# Fitting a minibinder to D-alanine--D-alanine ligase

How does a small protein cover a patch of leucine, phenylalanine and methionine while accommodating the polar groups around it? Nonpolar surfaces gain from leaving water, whereas polar groups pay for it unless they find new partners. That is the problem at this site on D-alanine--D-alanine ligase from Flavobacteriaceae.

The target sequence: MVGLPCFVKANRAGSSFGVYLVNSKSELEPAIMNAFKEDYQILIESALVGREVSVGVAEFNNKINVLPITEIISENDFFDYAAKYEGKAQEITPAKIAEPSKIEVEKWSRLIYKKLGLKGLIRSEFIIVDDIPHLLEINSVPGMTSKSIIPQQVSAMGIELSDFFNYLLQTALKQE

The starting binder, with 64 residues and three helices: MSRKELLEKLADLMVKIIKSPDDEDKEEAKDELKELANELFGEEVKSEDEDELIYAVMALVEQN

Structure prediction before any mutation:
């Protein structure tokens, strides 16, 4: 799930305050929850290299829904990847990744959401190494402009964005 | 107005904020969303950013 040891930090922490060294799996969840006390966006830093993906996860219609996955392609890789990915999208939704990787990302996205007791809409970011996704980031208030990842993922699901918001709002009313 | 109709109206305004091609139409939708939220929840939402405003209104719905 995540490369160890790693650092978990709140995105806006400009110093070592709100930065947690995690040496074991049992330390990860407390570090994430403590970092969320300081920011809605949590970064997990490790020395991993691989394919980067971002995916929305939201509870609605009585289940944890994993949205279509987005692959994020660095501009430095542009010249080699452009022909493979139809002219170099920095963000490709749905991601054109191997089925084993897709299955693992969906599985871990659901598991992380459930285990951490997350609510509403979140976005998780992973780096995939040998079909194994490693968590890089959790954002509990993902961007929601016309160029943001979430609206693109909703479109790839084949549902109207207004219906998606309505599902989120209905779920919010049910939570106490 | 029914609860369902209220949520549909909020959702439609959120989409207008995101998708309107014209800055004036976006600002009008933001003003309408703020006004509706104030009428329904008694709270003045002061966020200027699209996503901050949308998430602020979602938080008000959850609290009420």

Every structure and outcome here is computed, and none is confirmed by experiment. Each round mutates the running best, initially the starting binder. Residues numbered above 100 are the target's, and all others named are the binder's.

## Helix 1 and the surface around F165

True or false: with M14K, the binder is predicted to hold the target less well than the running best. True, and by a wide margin. M14, on helix 1, lies against the target's F165 and L169, while the lysine variant has no reliable placement. The likely cost is burying a charge among side chains that cannot compensate for it.

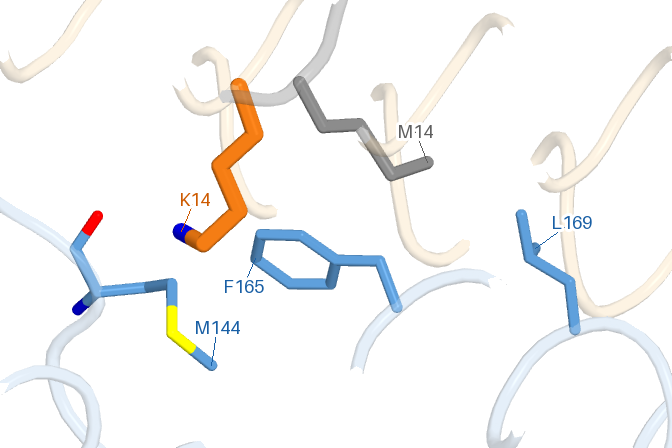
M14K is overlaid on the earlier pose, with the old side chain gray, the new one orange, and target residues M144, F165 and L169 blue. Each close-up shows one of several predicted models, with close polar atoms joined by dashes; the text counts only contacts that most of the models share.

What verdict describes the predicted effect of M14W, V15W and Y55L together? Decline, a steep one. M14 and V15 both meet the target's F165, while Y55 on helix 3 touches V141 and M144 and hydrogen-bonds to the P142 backbone. No convincing complex emerges for the variant. Two tryptophans may crowd the interface, and leucine lacks tyrosine's hydroxyl, but we cannot separate these effects.

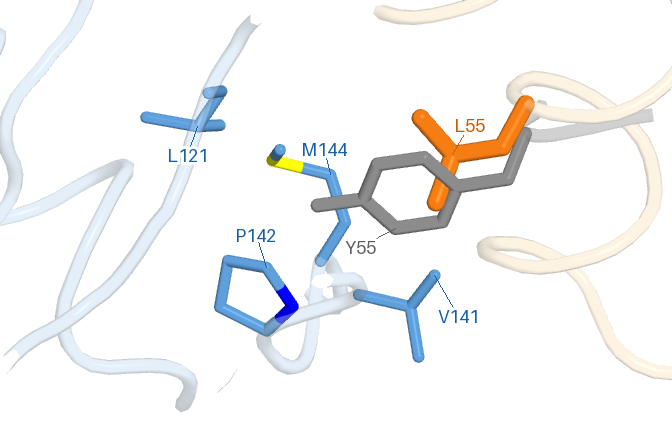
Y55L is overlaid on the earlier pose beside target residues L121, V141, P142 and M144.

Assume we introduce E8V. Is binding predicted to drop? No, it stays about level, and the mutation is not kept. Glutamate and valine alike only graze the target's N166 from helix 1, so neither seems to contribute much.

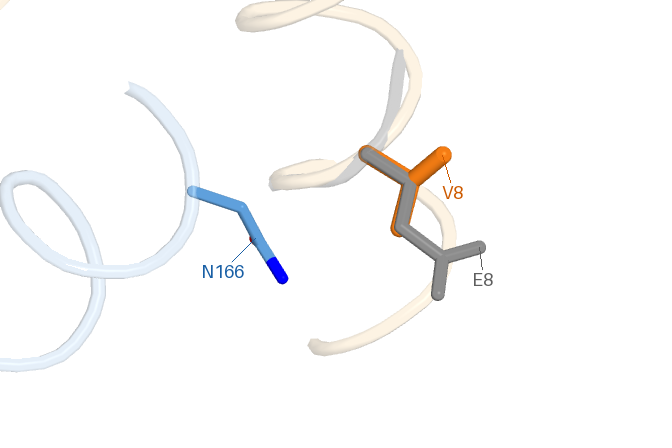
E8V is shown beside the target's N166.

With V15T, I18V and M58K, is binding tightened or loosened? Greatly loosened, by the look of the prediction. V15 and I18 on helix 1 and M58 on helix 3 all touch the target's F165, and the variant cannot be placed with confidence. A lysine charge in this nonpolar cluster is a plausible culprit, though it is not tested alone.

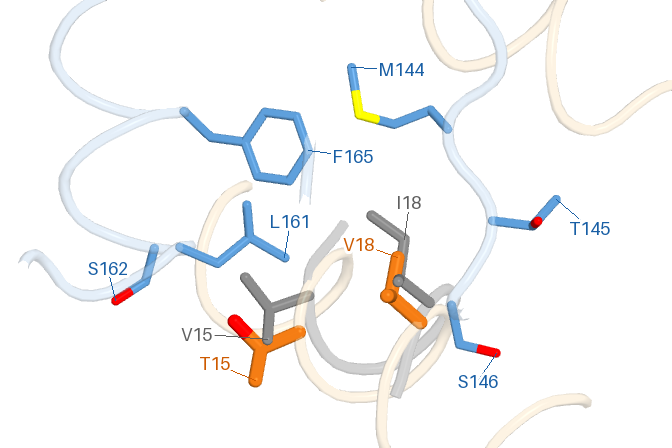
I18V and V15T are overlaid on the earlier pose near target residues M144, L161, S162 and F165.

## From the M144 loop to L173

Should I54V count as a predicted gain in binding? No, it loses binding. I54 on helix 3 rests on the target's M144. Valine keeps that contact and adds F165, and M58 reaches L168, but I18 lets go of L161. The shorter side chain may shift how the binder sits, although the contacts do not clearly explain the loss.

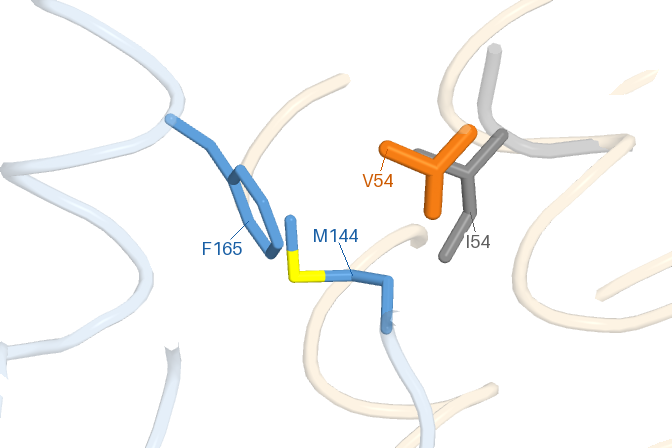
I54V is shown with target residues M144 and F165.

After V61M, does predicted binding go down? Yes, it does. Both side chains reach from helix 3 to the target's L169 and L173, and the variant even adds contacts from M58 to L168 and from E62 to A172. Perhaps the long, flexible methionine is costly to fit here. Touching more of the target does not guarantee a better interface.

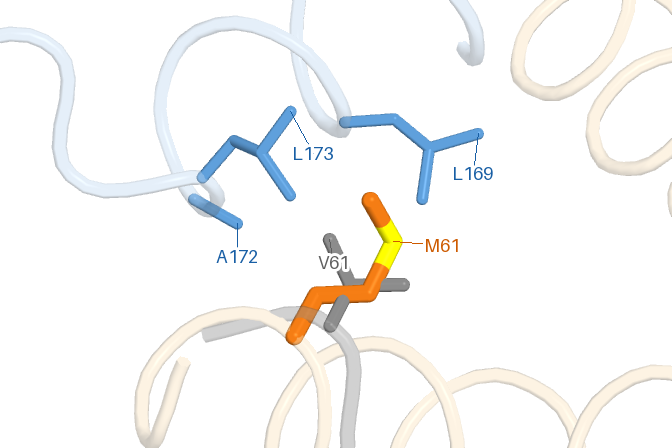
V61M is shown with target residues L169, A172 and L173.

True or false: L7F is expected to bind less well than the running best. True, far less well. L7 on helix 1 nestles among the target's L169, Q170 and L173, but with phenylalanine the binder's position becomes uncertain. Both residues are hydrophobic, so the trouble is probably shape: a broad, rigid ring replaces a smaller, branched chain.

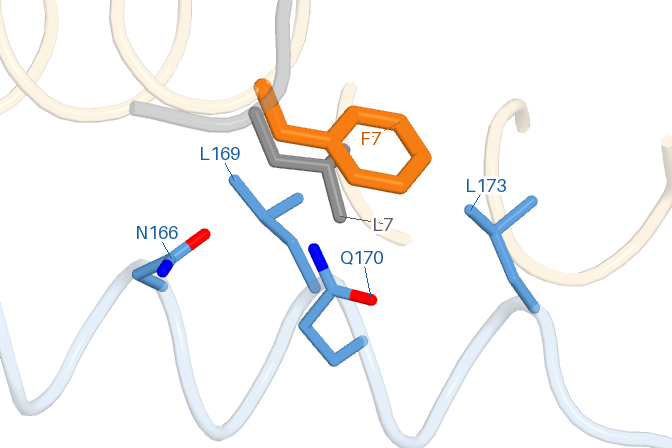
L7F is shown with target residues N166, L169, Q170 and L173.

What does V61A do to predicted binding? Improvement, and this becomes the running best. Alanine keeps the target's L173 but gives up L169, which L10 and M58 now reach. M58 also meets L168, while I18 and K19 lose L161. A smaller side chain may let its neighbours settle against the target helix, which would also fit methionine's poorer showing.

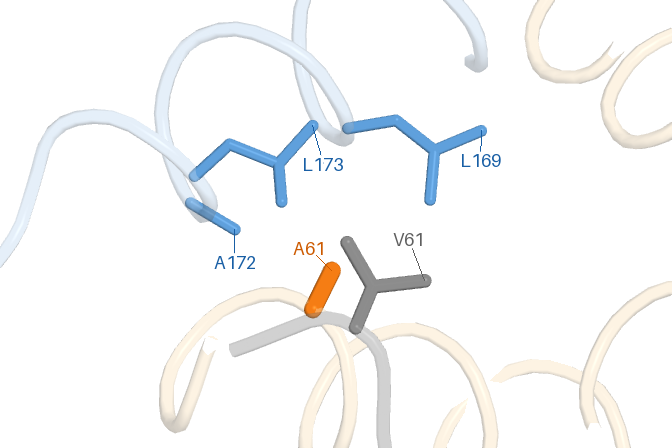
V61A is shown with target residues L169, A172 and L173.

## The rim and the neighbouring methionines

Suppose we make F41I. Is binding predicted to drop? Yes, it is. F41 on helix 2 only brushes the target's L173, and isoleucine makes no lasting contact, though E62 gains A172. These contacts explain little; the ring may help support the binder's own fold.

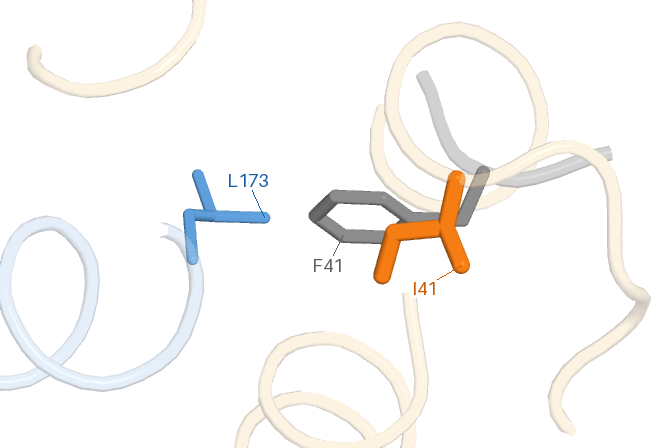
F41I is shown beside the target's L173.

Does E8R tighten or loosen binding? It tightens it, as modelled, and joins the running best. Where glutamate merely skims the target's N166, arginine lies against it and forms a salt bridge with D163. Since valine made little difference earlier, the benefit probably comes from adding a long, positive side chain more than from removing the acid.

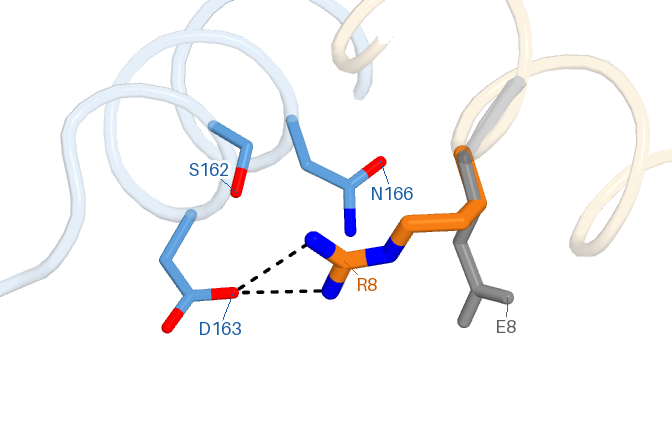
E8R is shown with target residues S162, D163 and N166.

Is the combination of R8T, D12N and M58Y a gain-of-binding variant? No, it is predicted to lose heavily. T8 hydrogen-bonds to the target's N166 but forfeits the salt bridge, and position 12 hardly reaches S162 either way. Y58 keeps L168 but trades F165 and L169 for G120 and A172. Both the lost charge pair and the displaced packing could contribute.

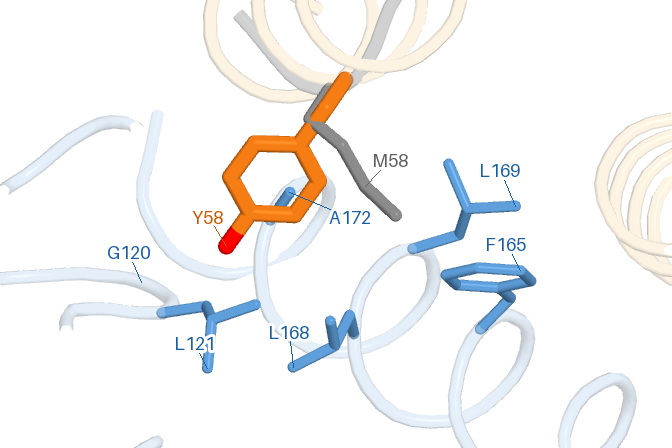
M58Y is shown with target residues including G120, F165, L168, L169 and A172.

After R3Q, D12I and M14E, does predicted binding fall? Yes, sharply. Beforehand, R3 leans on the target's L173, D12 grazes S162, and M14 covers F165 and L169; afterwards there is no dependable bound arrangement. M14E is not isolated, but the result echoes M14K and suggests that this spot resists either charge.

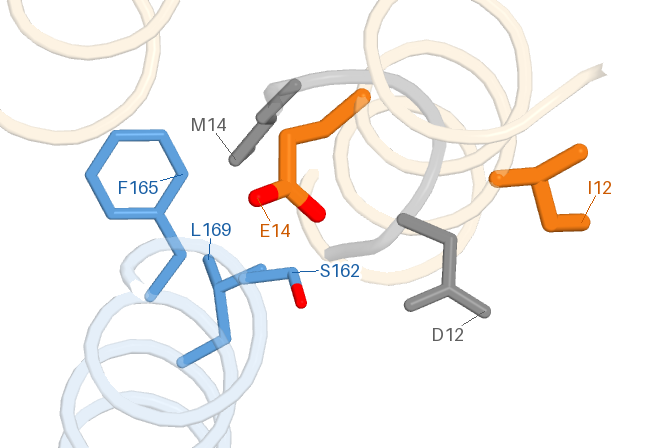
M14E and D12I are shown with target residues S162, F165 and L169.

## Helix 1 beside L161 and S162

True or false: I18V weakens predicted binding. False, it binds about as well, and the running best is unchanged. Both side chains touch the target's M144, T145 and F165. Valine adds L161 and replaces packing against S146 with a hydrogen bond between backbones, changes that seem to balance out.

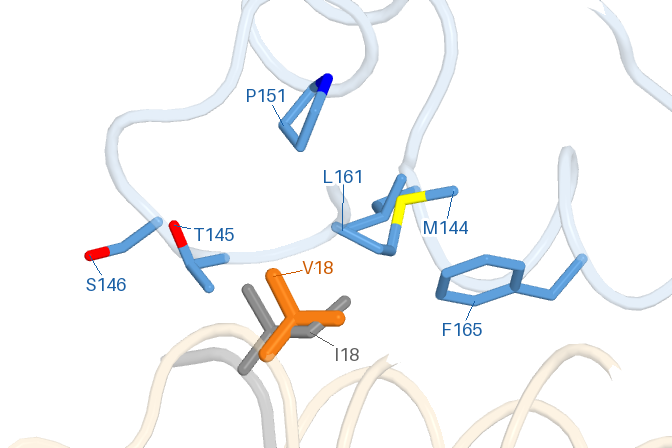
I18V is shown with target residues including M144, T145, S146, L161 and F165.

Which word sums up the predicted effect of R3E with V15T? Improvement, and both are carried forward. E3 has less contact with the target's L173 than arginine had. T15 leaves F165, keeps L161 and S162, and hydrogen-bonds to the S162 backbone. Elsewhere, I18 and K19 regain L161 and L7 meets Q170, while A11 loses S162 and M58 loses L169. Threonine offers a hydroxyl on a valine-sized frame, an appealing explanation, but the credit belongs to the pair.

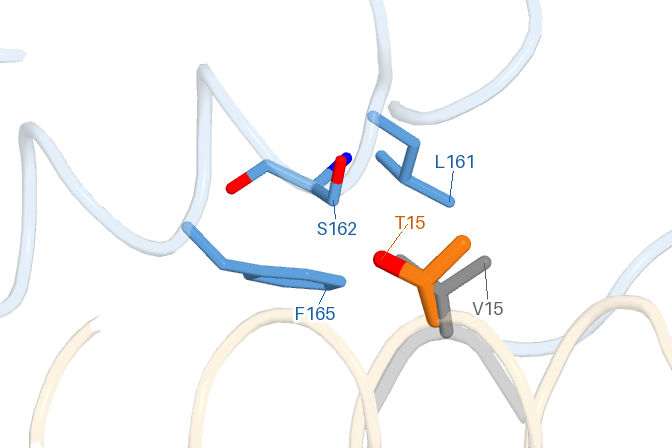
V15T is shown with target residues L161, S162 and F165.

Assume I18V, L40M and N64S arrive together. Is binding predicted to drop? No, it rises, and all three enter the running best. V18 keeps isoleucine's partners except the target's S146. Position 40 on helix 2 has no persistent target contact, and terminal position 64 only skims L173, before and after. Meanwhile E3 gains L173, L7 gains L169 and I54 gains F165, as E62 loses A172. I18V alone was neutral on an earlier design, so the combination may subtly reseat the binder.

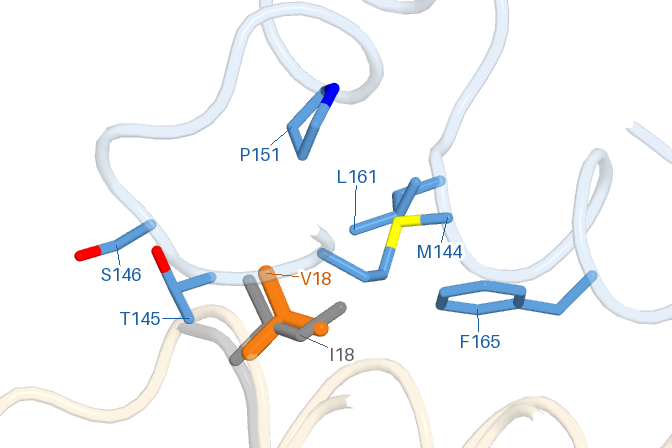
I18V is shown among target residues M144, T145, S146, P151, L161 and F165.

With A11Y, T15Y and K19Y, is the modelled grip tighter or looser? Much looser. Along one face of helix 1, A11 meets the target's F165 and N166, T15 bonds to S162, and K19 touches L161. The variant finds no trustworthy position, probably because three large rings hold the helix away from the target.

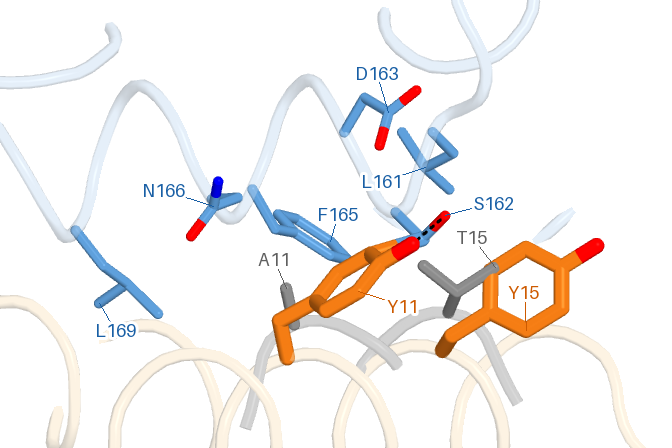
A11Y and T15Y are shown with target residues including L161, S162, F165 and N166.

## Helix 3 beside L168 and L169

Should L6K, M58L and A59E together be considered a gain? No, predicted binding is about neutral, and they are not kept. Positions 6 and 59 make no sustained target contact, so their new charges presumably stay in water. L58 holds the target's L168 and L169 but loses F165, while E3 slips from L173 and L7 from Q170. Leucine appears to preserve enough nonpolar packing.

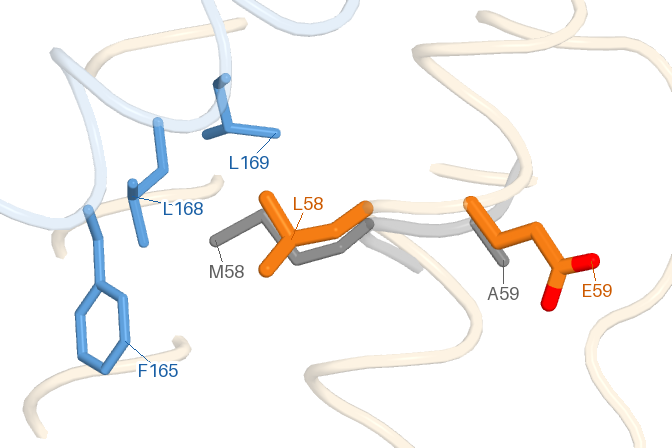
M58L and A59E are shown with target residues F165, L168 and L169.

After A61V, does predicted binding go down? No, it stays about level, and alanine is retained. Valine adds the target's L169 and A172 to L173, and E62 gains A172, but L10 and M58 lose L169. The binder seems to have alternative ways of covering that leucine, so alanine's earlier advantage probably depends on the surrounding sequence.

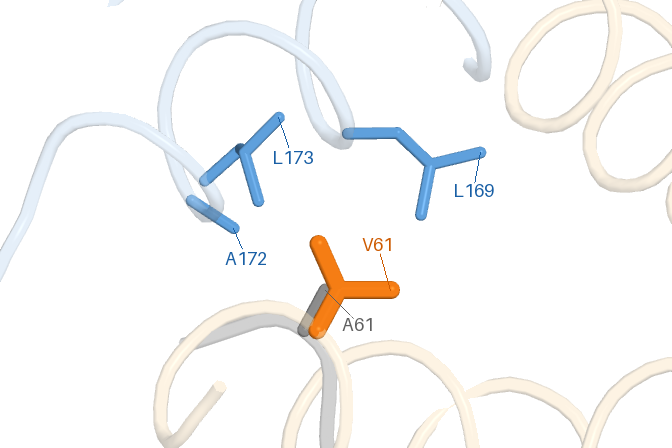
A61V is shown with target residues L169, A172 and L173.

## The whole interface

The best design overall carries R3E, E8R, V15T, I18V, L40M, V61A and N64S. It is predicted to bind far better than the start, with a confidently modelled interface.

Its sequence: MSEKELLRKLADLMTKIVKSPDDEDKEEAKDELKELANEMFGEEVKSEDEDELIYAVMALAEQS

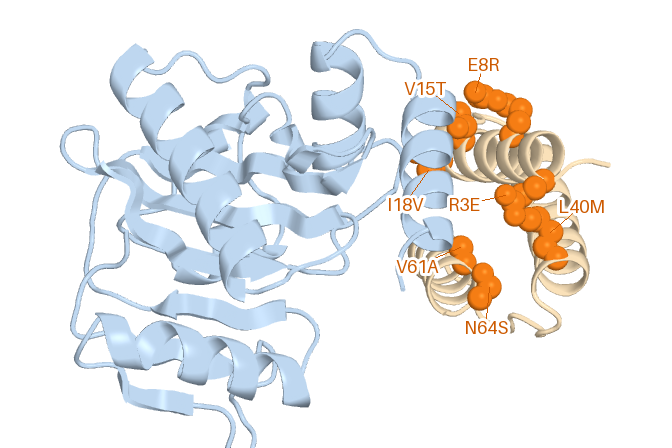
The final complex shows the target in pale blue and the binder in pale orange, with side chains that differ from the start as orange spheres.

So what does this target want? The predictions favor a closely fitted nonpolar face over its F165, L168, L169 and L173: leucine at binder position 7, little bulk at 11, methionine at 14, methionine or leucine at 58, and alanine or, in some settings, valine at 61. Toward the target's M144 loop, they favor isoleucine at 54 and accept isoleucine or valine at 18, with Y55 retaining its hydrogen bond to the P142 backbone.

At the rim, they favor arginine at 8 to pair with the target's D163, and the best design uses threonine at 15 to meet the S162 backbone. They disfavor lysine at 14, phenylalanine at 7, isoleucine at 41 and methionine at 61. With less certainty, because the mutations come in groups, they also argue against glutamate at 14, lysine or tyrosine at 58, and large aromatic rings along the contact face of helix 1.